# A nanobody against the UPF0213 protein EH105704_02_02120

A glutamate on a β-strand marks this site on the bacterial UPF0213 protein EH105704_02_02120. Around its strand lie the end of a helix, the loop that follows it and the target's C-terminal tail. The binder is a nanobody (VHH) that approaches with its CDR2 and CDR3 loops.

Target sequence: MNCWFLYLIRTADNRLYTGITTDTQRRLLQHQAGKGARALRGKGELTMVFTEKIGERSLALRIEYRIKQLPKQEKERLVAGEVALTDLFADLPAPAIRND

Starting binder sequence: EVQLVESGGGVVQPGGSLRLSCAASGFTFSDYAMYWYRQAAGIERELIASINFRGYTRYVDSVKGRFTISRDNSENTMYLQMNSLRAEDTGLYYCAKLANPRAGGFYLSASQFDVWGQGTLVTVSS

This is the structural model for those sequences.
Amino acid sequence: MNCWFLYLIRTADNRLYTGITTDTQRRLLQHQAGKGARALRGKGELTMVFTEKIGERSLALRIEYRIKQLPKQEKERLVAGEVALTDLFADLPAPAIRND
Amino acid sequence: EVQLVESGGGVVQPGGSLRLSCAASGFTFSDYAMYWYRQAAGIERELIASINFRGYTRYVDSVKGRFTISRDNSENTMYLQMNSLRAEDTGLYYCAKLANPRAGGFYLSASQFDVWGQGTLVTVSS
Repeated sequence: MNCWFLYLIRTADNRLYTGITTDTQRRLLQHQAGKGARALRGKGELTMVFTEKIGERSLALRIEYRIKQLPKQEKERLVAGEVALTDLFADLPAPAIRND
Repeated sequence: EVQLVESGGGVVQPGGSLRLSCAASGFTFSDYAMYWYRQAAGIERELIASINFRGYTRYVDSVKGRFTISRDNSENTMYLQMNSLRAEDTGLYYCAKLANPRAGGFYLSASQFDVWGQGTLVTVSS
């Protein structure tokens, strides 16, 4: 069973898109080819600027939902490393003990 | 050609200190997050620490408070200061470069690193 990742993609007009996947490279290529999320079609070059291994799909979905609710400024802090994902979600396992 | 070369490993007694270096070349070092991994005999490589393109650091619990990662962008070099060394810190220490510039994260898949060094050996023995 594949491990799920949380990712953030930056668009050419500097917006951040939140998603989850089991294969970050394949998912980025799908988005870039216009075969992924409708919100990313026609947005120019896409850059995956944040990736974090989460583990089980159910946890990844809960984290995705919460990250999508954040204002852009908070997503930018996550990308820049000013906050860690574990700082935002106390129910994540310790970094050395992951679900996968 | 993109290269990472580790140095500074050696033999040290428990409680001792070592400072590792990772010299980088062939890319714009300041744009990339950098990582230290280690590998003990018979065990898979384990993540130790990261420092991102803005200088923010993260550590696994087993080294927190004892190890300090840093970078000098003017010298294209990342460092790992290791204090209070223990026998379980023995292993081959690797640096790794994240493939995408101006990107981050800590728990990543192996495919997200495009360059690894050859490693420097640290032995902690009585």

Numbering runs sequentially along each chain and follows no antibody scheme. At the start, CDR3 lies along the target strand from Val49 to Lys53, which includes that glutamate, Glu52, while CDR2 covers target Ala80 to Glu82. All structures and outcomes here are computed, and none has been tested in the laboratory. Each candidate is made from the running best and compared with it.

## CDR3 on the strand and CDR2 at the helix end

L108V shortens a CDR3 leucine that rests against target Thr51. Applied to the starting design, the edit is predicted to favor binding greatly, and it is carried forward. Val108 only grazes target Phe5, Thr51 and Asp100, and binder Gln112 moves its hydrogen bond from target Thr51 to Thr24. A smaller side chain may let the loop settle more comfortably against the strand.

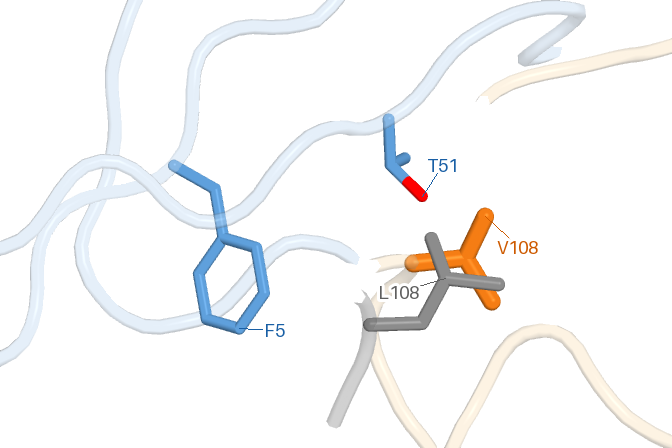
L108V beside target Phe5 and Thr51, with the old side chain gray, the new one orange and target residues blue. These views use one predicted model apiece and draw its polar contacts as dashes; the discussion ignores those that don't recur across predictions.

F53Y adds a hydroxyl to a CDR2 ring that lies against target Ala80. Compared with the running best, it produces equivalent predicted binding and is not kept. Tyr53 touches the same alanine, so the hydroxyl appears to add little.

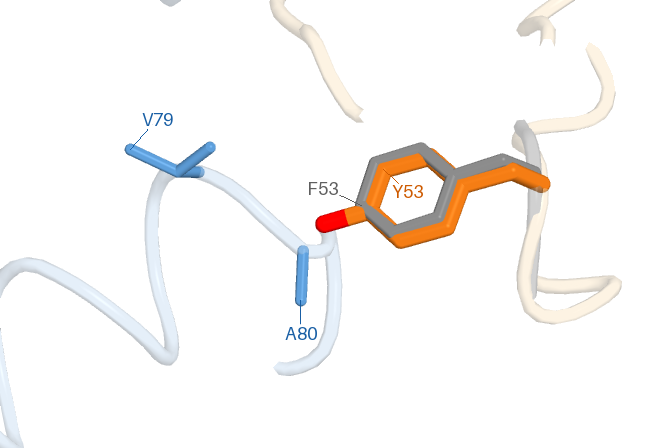
F53Y beside target Val79 and Ala80.

F106L replaces a CDR3 phenylalanine whose backbone hydrogen-bonds to target Glu52. The prediction marks this candidate as probably a far worse binder, and it is dropped. It has no reliable placement on the target. Leucine could make the same backbone bond, so that contact does not explain the loss.

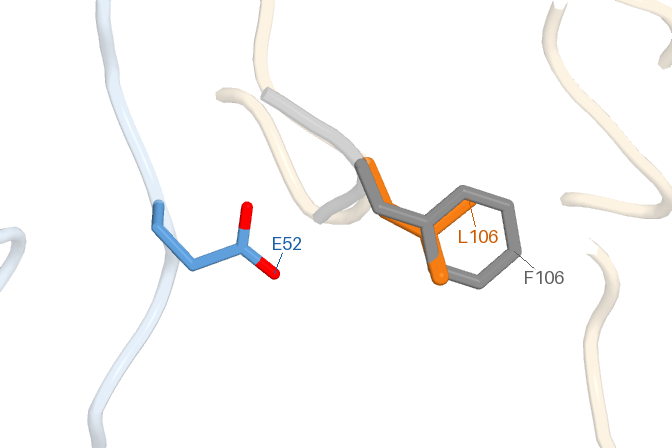
F106L beside target Glu52.

Y56F removes the hydroxyl from a CDR2 tyrosine lying over target Gly81 and Glu82. The variant is predicted to associate more readily than the running best and takes its place. Phe56 keeps the same packing, and binder Ser109 gains contact with target Thr51. Binder Arg58 loses its salt bridge to target Glu52, and binder Gln112 its hydrogen bond to target Thr24. The ring alone seems sufficient here, perhaps because it spares the cost of taking a hydroxyl out of water.

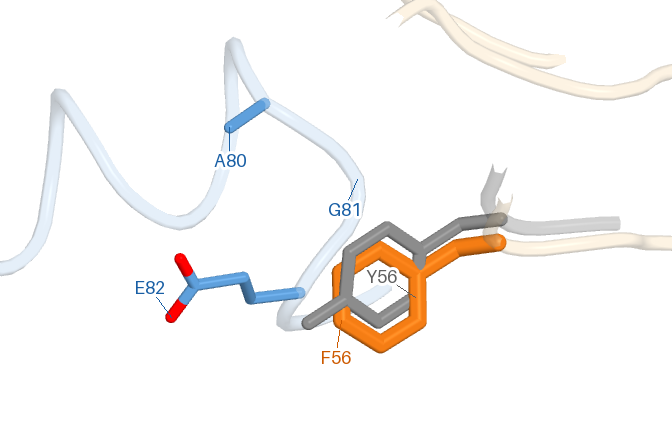
Y56F beside target Ala80, Gly81 and Glu82.

## The strand edge and the neighboring tail

The running best now carries L108V and Y56F. The next candidate combines F53V with Y107R. Binder Phe53 touches target Val79 and Ala80, while binder Tyr107 bonds through its backbone to target Glu52 and Lys53 and leans on Lys53, Pro95 and Ile97. In the model, the variant seems to bind much less strongly, and it is dropped. No dependable pose emerges. Losing either ring could be costly, and this candidate cannot separate the two.

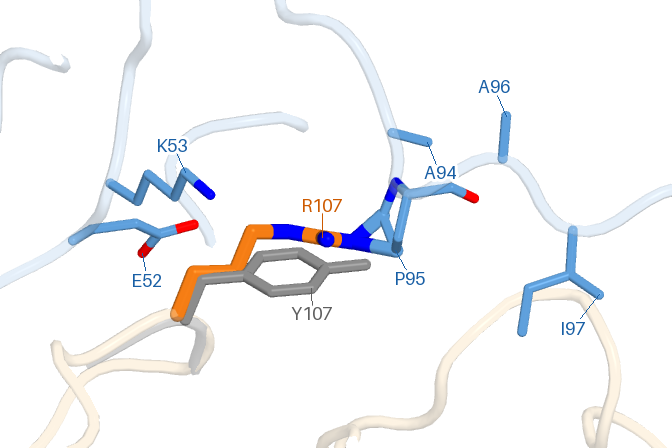
Y107R near target Glu52, Lys53, Pro95 and Ile97.

F106N puts a small polar amide in place of the phenylalanine whose backbone bonds to target Glu52. Against the target, this form is predicted to perform far worse than the running best. Asn106 bonds to target Thr51, Glu52 and Arg98, but the binder shifts, bringing its framework residues Tyr35 and Leu47 against the target's tail. Binder Tyr107 loses its backbone bonds to the strand. The phenylalanine may hold CDR3 in a shape that extra polar contacts cannot replace.

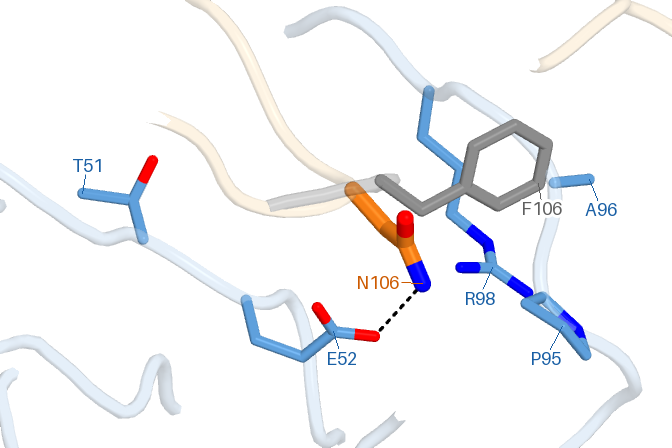
F106N near target Thr51, Glu52, Pro95 and Arg98.

G104T and G105H give side chains to adjacent CDR3 glycines. Gly104 pairs backbone to backbone with target Val49 and Thr51, and Gly105 brushes target Phe50, Thr51 and Glu52. Applied to the running best, the pair is predicted to disfavor binding heavily. The variant cannot be placed with confidence. Glycine allows a close approach and unusual backbone angles, either of which this stretch may need, though neither edit can be singled out.

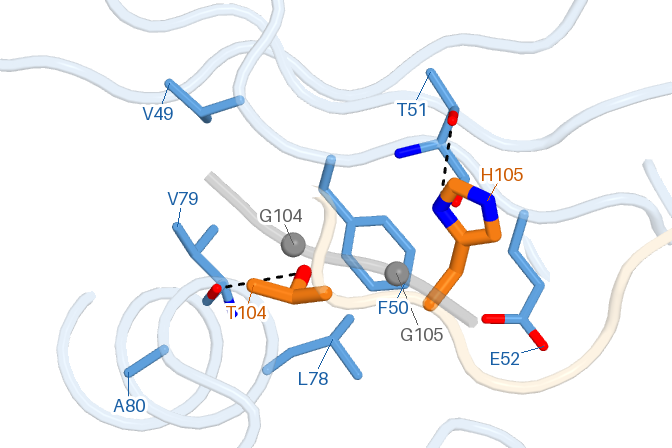
G104T and G105H near target Val49 to Glu52 and Leu78 to Ala80.

Y107V puts a short, branched side chain where the binder's tyrosine meets target Lys53, Pro95 and Ile97. Compared with the running best, it produces much looser predicted binding. Val107 keeps the backbone pairing with target Lys53 and still touches Lys53 and Pro95, but loses Ile97 and the bond to Glu52. Binder Ser109 also lets go of target Thr24, although binder Arg58 regains its salt bridge. Valine probably offers too little surface to span the strand and tail as a ring does.

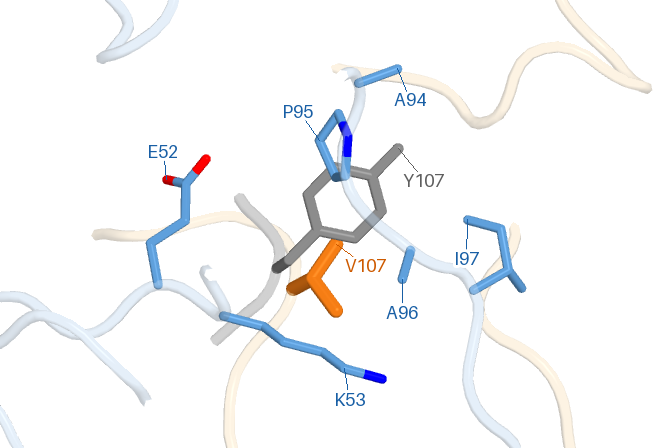
Y107V near target Glu52, Lys53, Pro95 and Ile97.

Y107W exchanges the same tyrosine, lying between target Lys53 and the tail, for a larger ring system. The prediction suggests a neutral change, and the running best stays. Trp107 preserves the backbone bonds and rests against target Glu52, Lys53 and Pro95. A different aromatic face apparently does the same job, with no benefit from its added size.

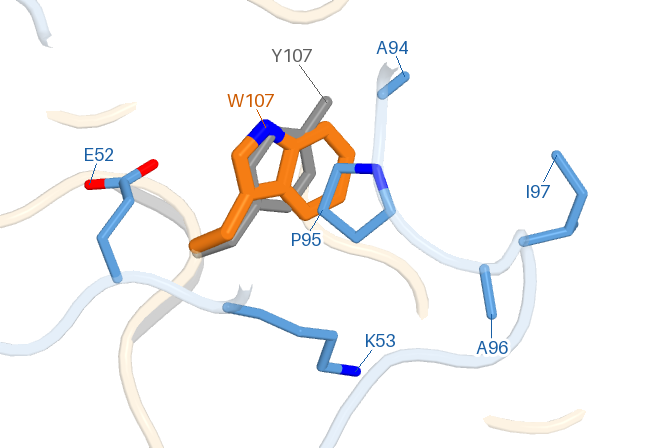
Y107W near target Glu52, Lys53, Pro95 and Ile97.

A103E and G105L enlarge two small CDR3 residues: Ala103, which sits against target Val49, and Gly105, which skims target Phe50 to Glu52. This variant is expected to associate far less readily than the running best. Its position on the target is uncertain. Crowding along the strand is a plausible cause, as is a charge beside the nonpolar valine, but the effects are not separated.

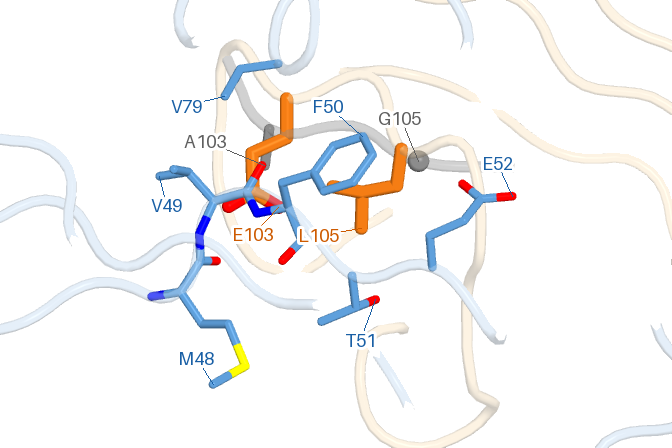
A103E and G105L, with the variant laid onto the earlier design's pose, near target Met48 to Glu52 and Val79.

## The CDR2 patch and the flanks of the strand

F53W enlarges the binder ring on target Val79 and Ala80, and F106D puts a carboxylate on the residue whose backbone bonds to target Glu52. The modelled variant seems to bind much less strongly than the running best. No trustworthy pose results. Asp106 might repel the target glutamate, and the loss fits the other replacements of binder Phe106, but a contribution from the tryptophan cannot be excluded.

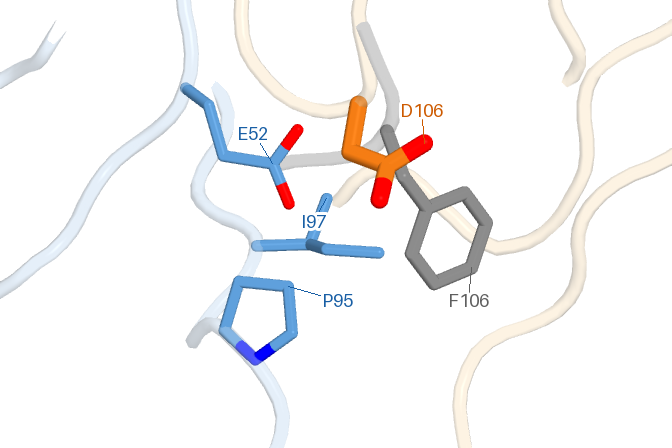
F106D near target Glu52, Pro95 and Ile97.

R58I replaces a long, charged CDR2 side chain that touches target Ala84. Against the target, this form is predicted to perform worse than the running best. Ile58 scarcely reaches the alanine, and binder Ser111 loses contact with target Gln25. Arginine's reach, and perhaps its positive charge near the target's glutamates, seems useful even without a salt bridge.

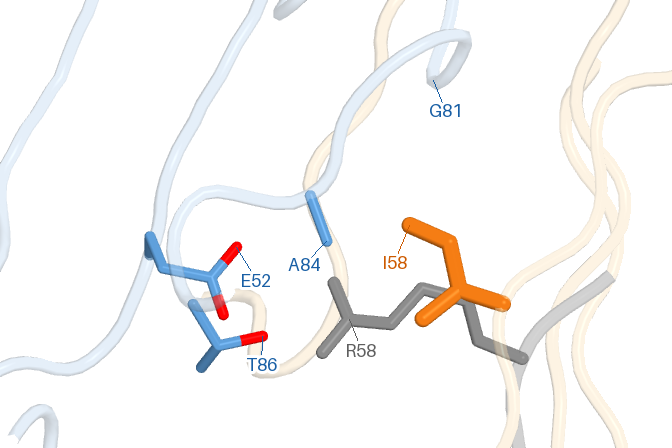
R58I near target Glu52, Gly81, Ala84 and Thr86.

V108W places a bulky ring where the binder's valine lightly touches target Phe5 and Thr51. Applied to the running best, the edit is predicted to disfavor binding sharply. Trp108 spreads over target Met48 to Thr51 and hydrogen-bonds to Thr51, but the pose moves. Backbone bonds from binder Gly104 to target Thr51 and from binder Phe106 to target Glu52 are lost. The ring probably gains its contacts by prying the loop out of position, which agrees with valine outranking leucine here.

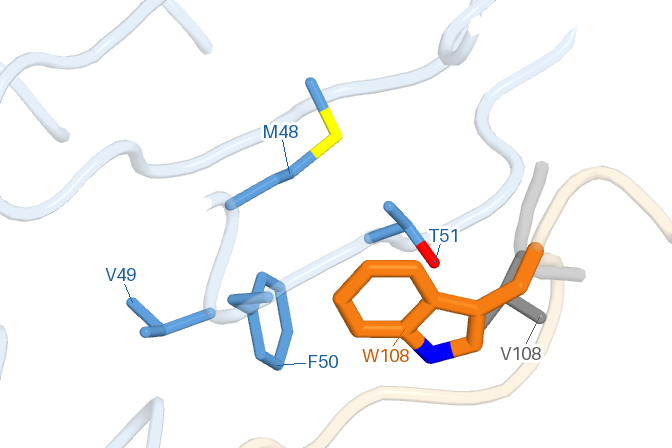
V108W, with the old binder laid onto the new pose, beside target Met48, Val49, Phe50 and Thr51.

G104N and Y107F alter the binder glycine paired with target Val49 and Thr51 and the binder tyrosine on target Lys53, Pro95 and Ile97. The variant is predicted to associate far less readily than the running best. Asn104 retains the pairing and adds a bond to the backbone of target Val79, while Phe107 stays paired with target Lys53 but loses the bond to Glu52. Binder Phe53 leaves target Val79, and binder Ser109 leaves target Thr24. The loops may be slightly displaced, though this candidate alone cannot say by which edit.

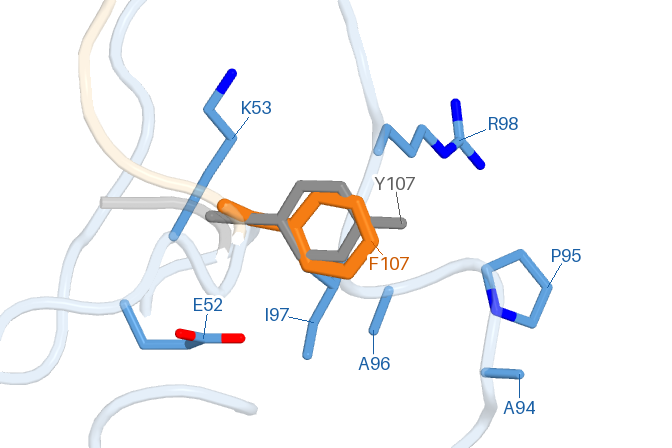
Y107F near target Glu52, Lys53 and Ala94 to Arg98.

R54L and A103L introduce a leucine into each loop. Binder Arg54 touches target Ala80 and forms a salt bridge with Glu82, and binder Ala103 meets target Val49. Compared with the running best, the pair produces much looser predicted binding. No reliable pose is found. The lost charge, added bulk beside the strand or both could be responsible.

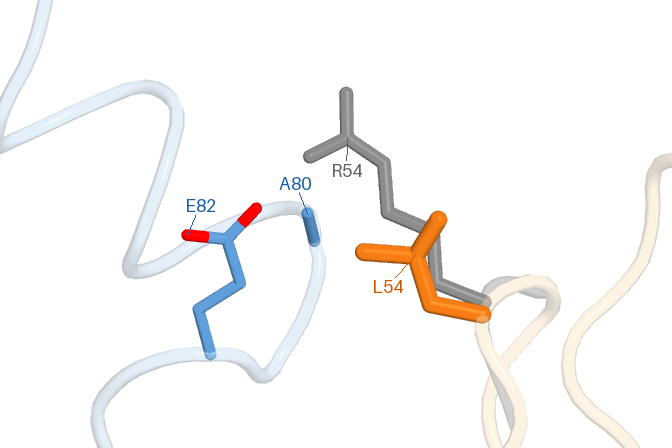
R54L, with the variant laid onto the earlier design's pose, beside target Ala80 and Glu82.

## Side chains facing target Lys53 and Ala80

Y107F, now alone, removes the hydroxyl from the binder ring on target Lys53, Pro95 and Ile97. By prediction it is probably a neutral change, and it is not kept. Phe107 retains the backbone bonds and the contact with target Lys53 and Ile97, so the hydroxyl looks dispensable. This points to G104N as the likely source of the large loss when the two edits come together.

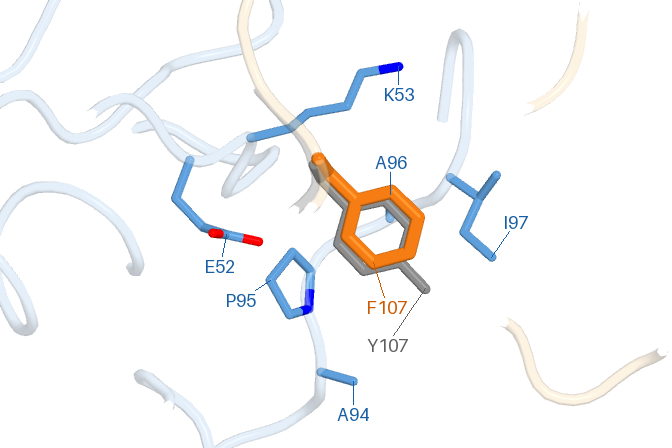
Y107F near target Glu52, Lys53, Pro95 and Ile97.

N52T and F53Y change neighbors in CDR2. Binder Asn52 hydrogen-bonds to the backbone of target Ala80, and binder Phe53 lies against target Val79 and Ala80. In the model, the variant seems to bind more strongly than the running best, and both edits are kept. Thr52 preserves the hydrogen bond and also presses against target Ala80. Tyr53 touches that alanine too, while binder Arg54 loses its salt bridge to target Glu82. Since F53Y alone is neutral in an earlier background, threonine's added packing is the likelier cause, but N52T is not tested by itself.

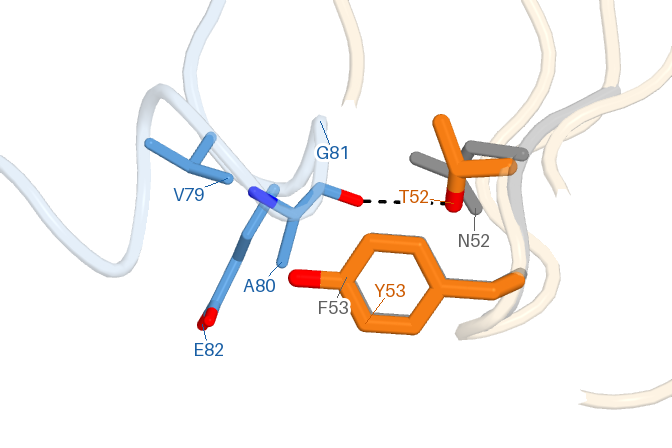
N52T and F53Y beside target Val79, Ala80, Gly81 and Glu82.

## The whole interface

The best design overall carries N52T, F53Y, Y56F and L108V. It is predicted to bind far better than the start, and its interface is modelled with confidence.

Final binder sequence: EVQLVESGGGVVQPGGSLRLSCAASGFTFSDYAMYWYRQAAGIERELIASITYRGFTRYVDSVKGRFTISRDNSENTMYLQMNSLRAEDTGLYYCAKLANPRAGGFYVSASQFDVWGQGTLVTVSS

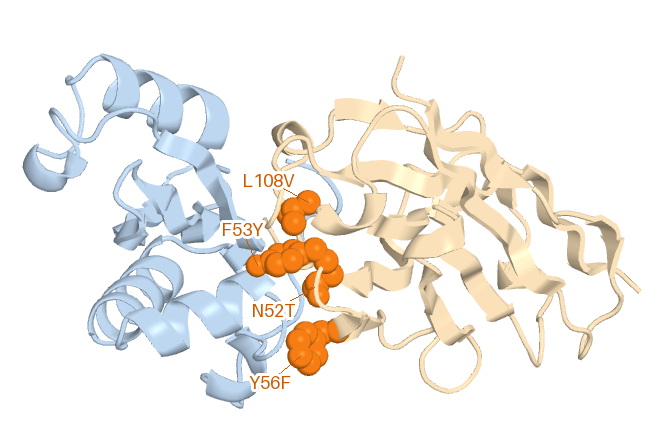
The whole final complex, with the target pale blue, the binder pale orange and side chains that differ from the start as orange spheres.

The predictions favor a CDR3 whose backbone lies close along target Val49 to Lys53, held by hydrogen bonds from binder positions 104, 106 and 107. They favor keeping binder Ala103, Gly104 and Gly105 small, although that evidence comes from paired edits and is clearest for Gly104. Binder position 106 does best as phenylalanine, for reasons its contacts leave unclear. Position 107 suits an aromatic ring, whether tyrosine, phenylalanine or tryptophan, and position 108 suits a compact valine.

In CDR2, facing target Ala80 to Ala84, the favored combination is threonine at 52 with tyrosine at 53, phenylalanine at 56, and arginine over isoleucine at 58. Individual salt bridges appear expendable, since improved candidates give them up. The predictions argue against adding bulk beside the strand, removing the rings at binder positions 106 and 107, and gaining side-chain contacts at the expense of the backbone pairing.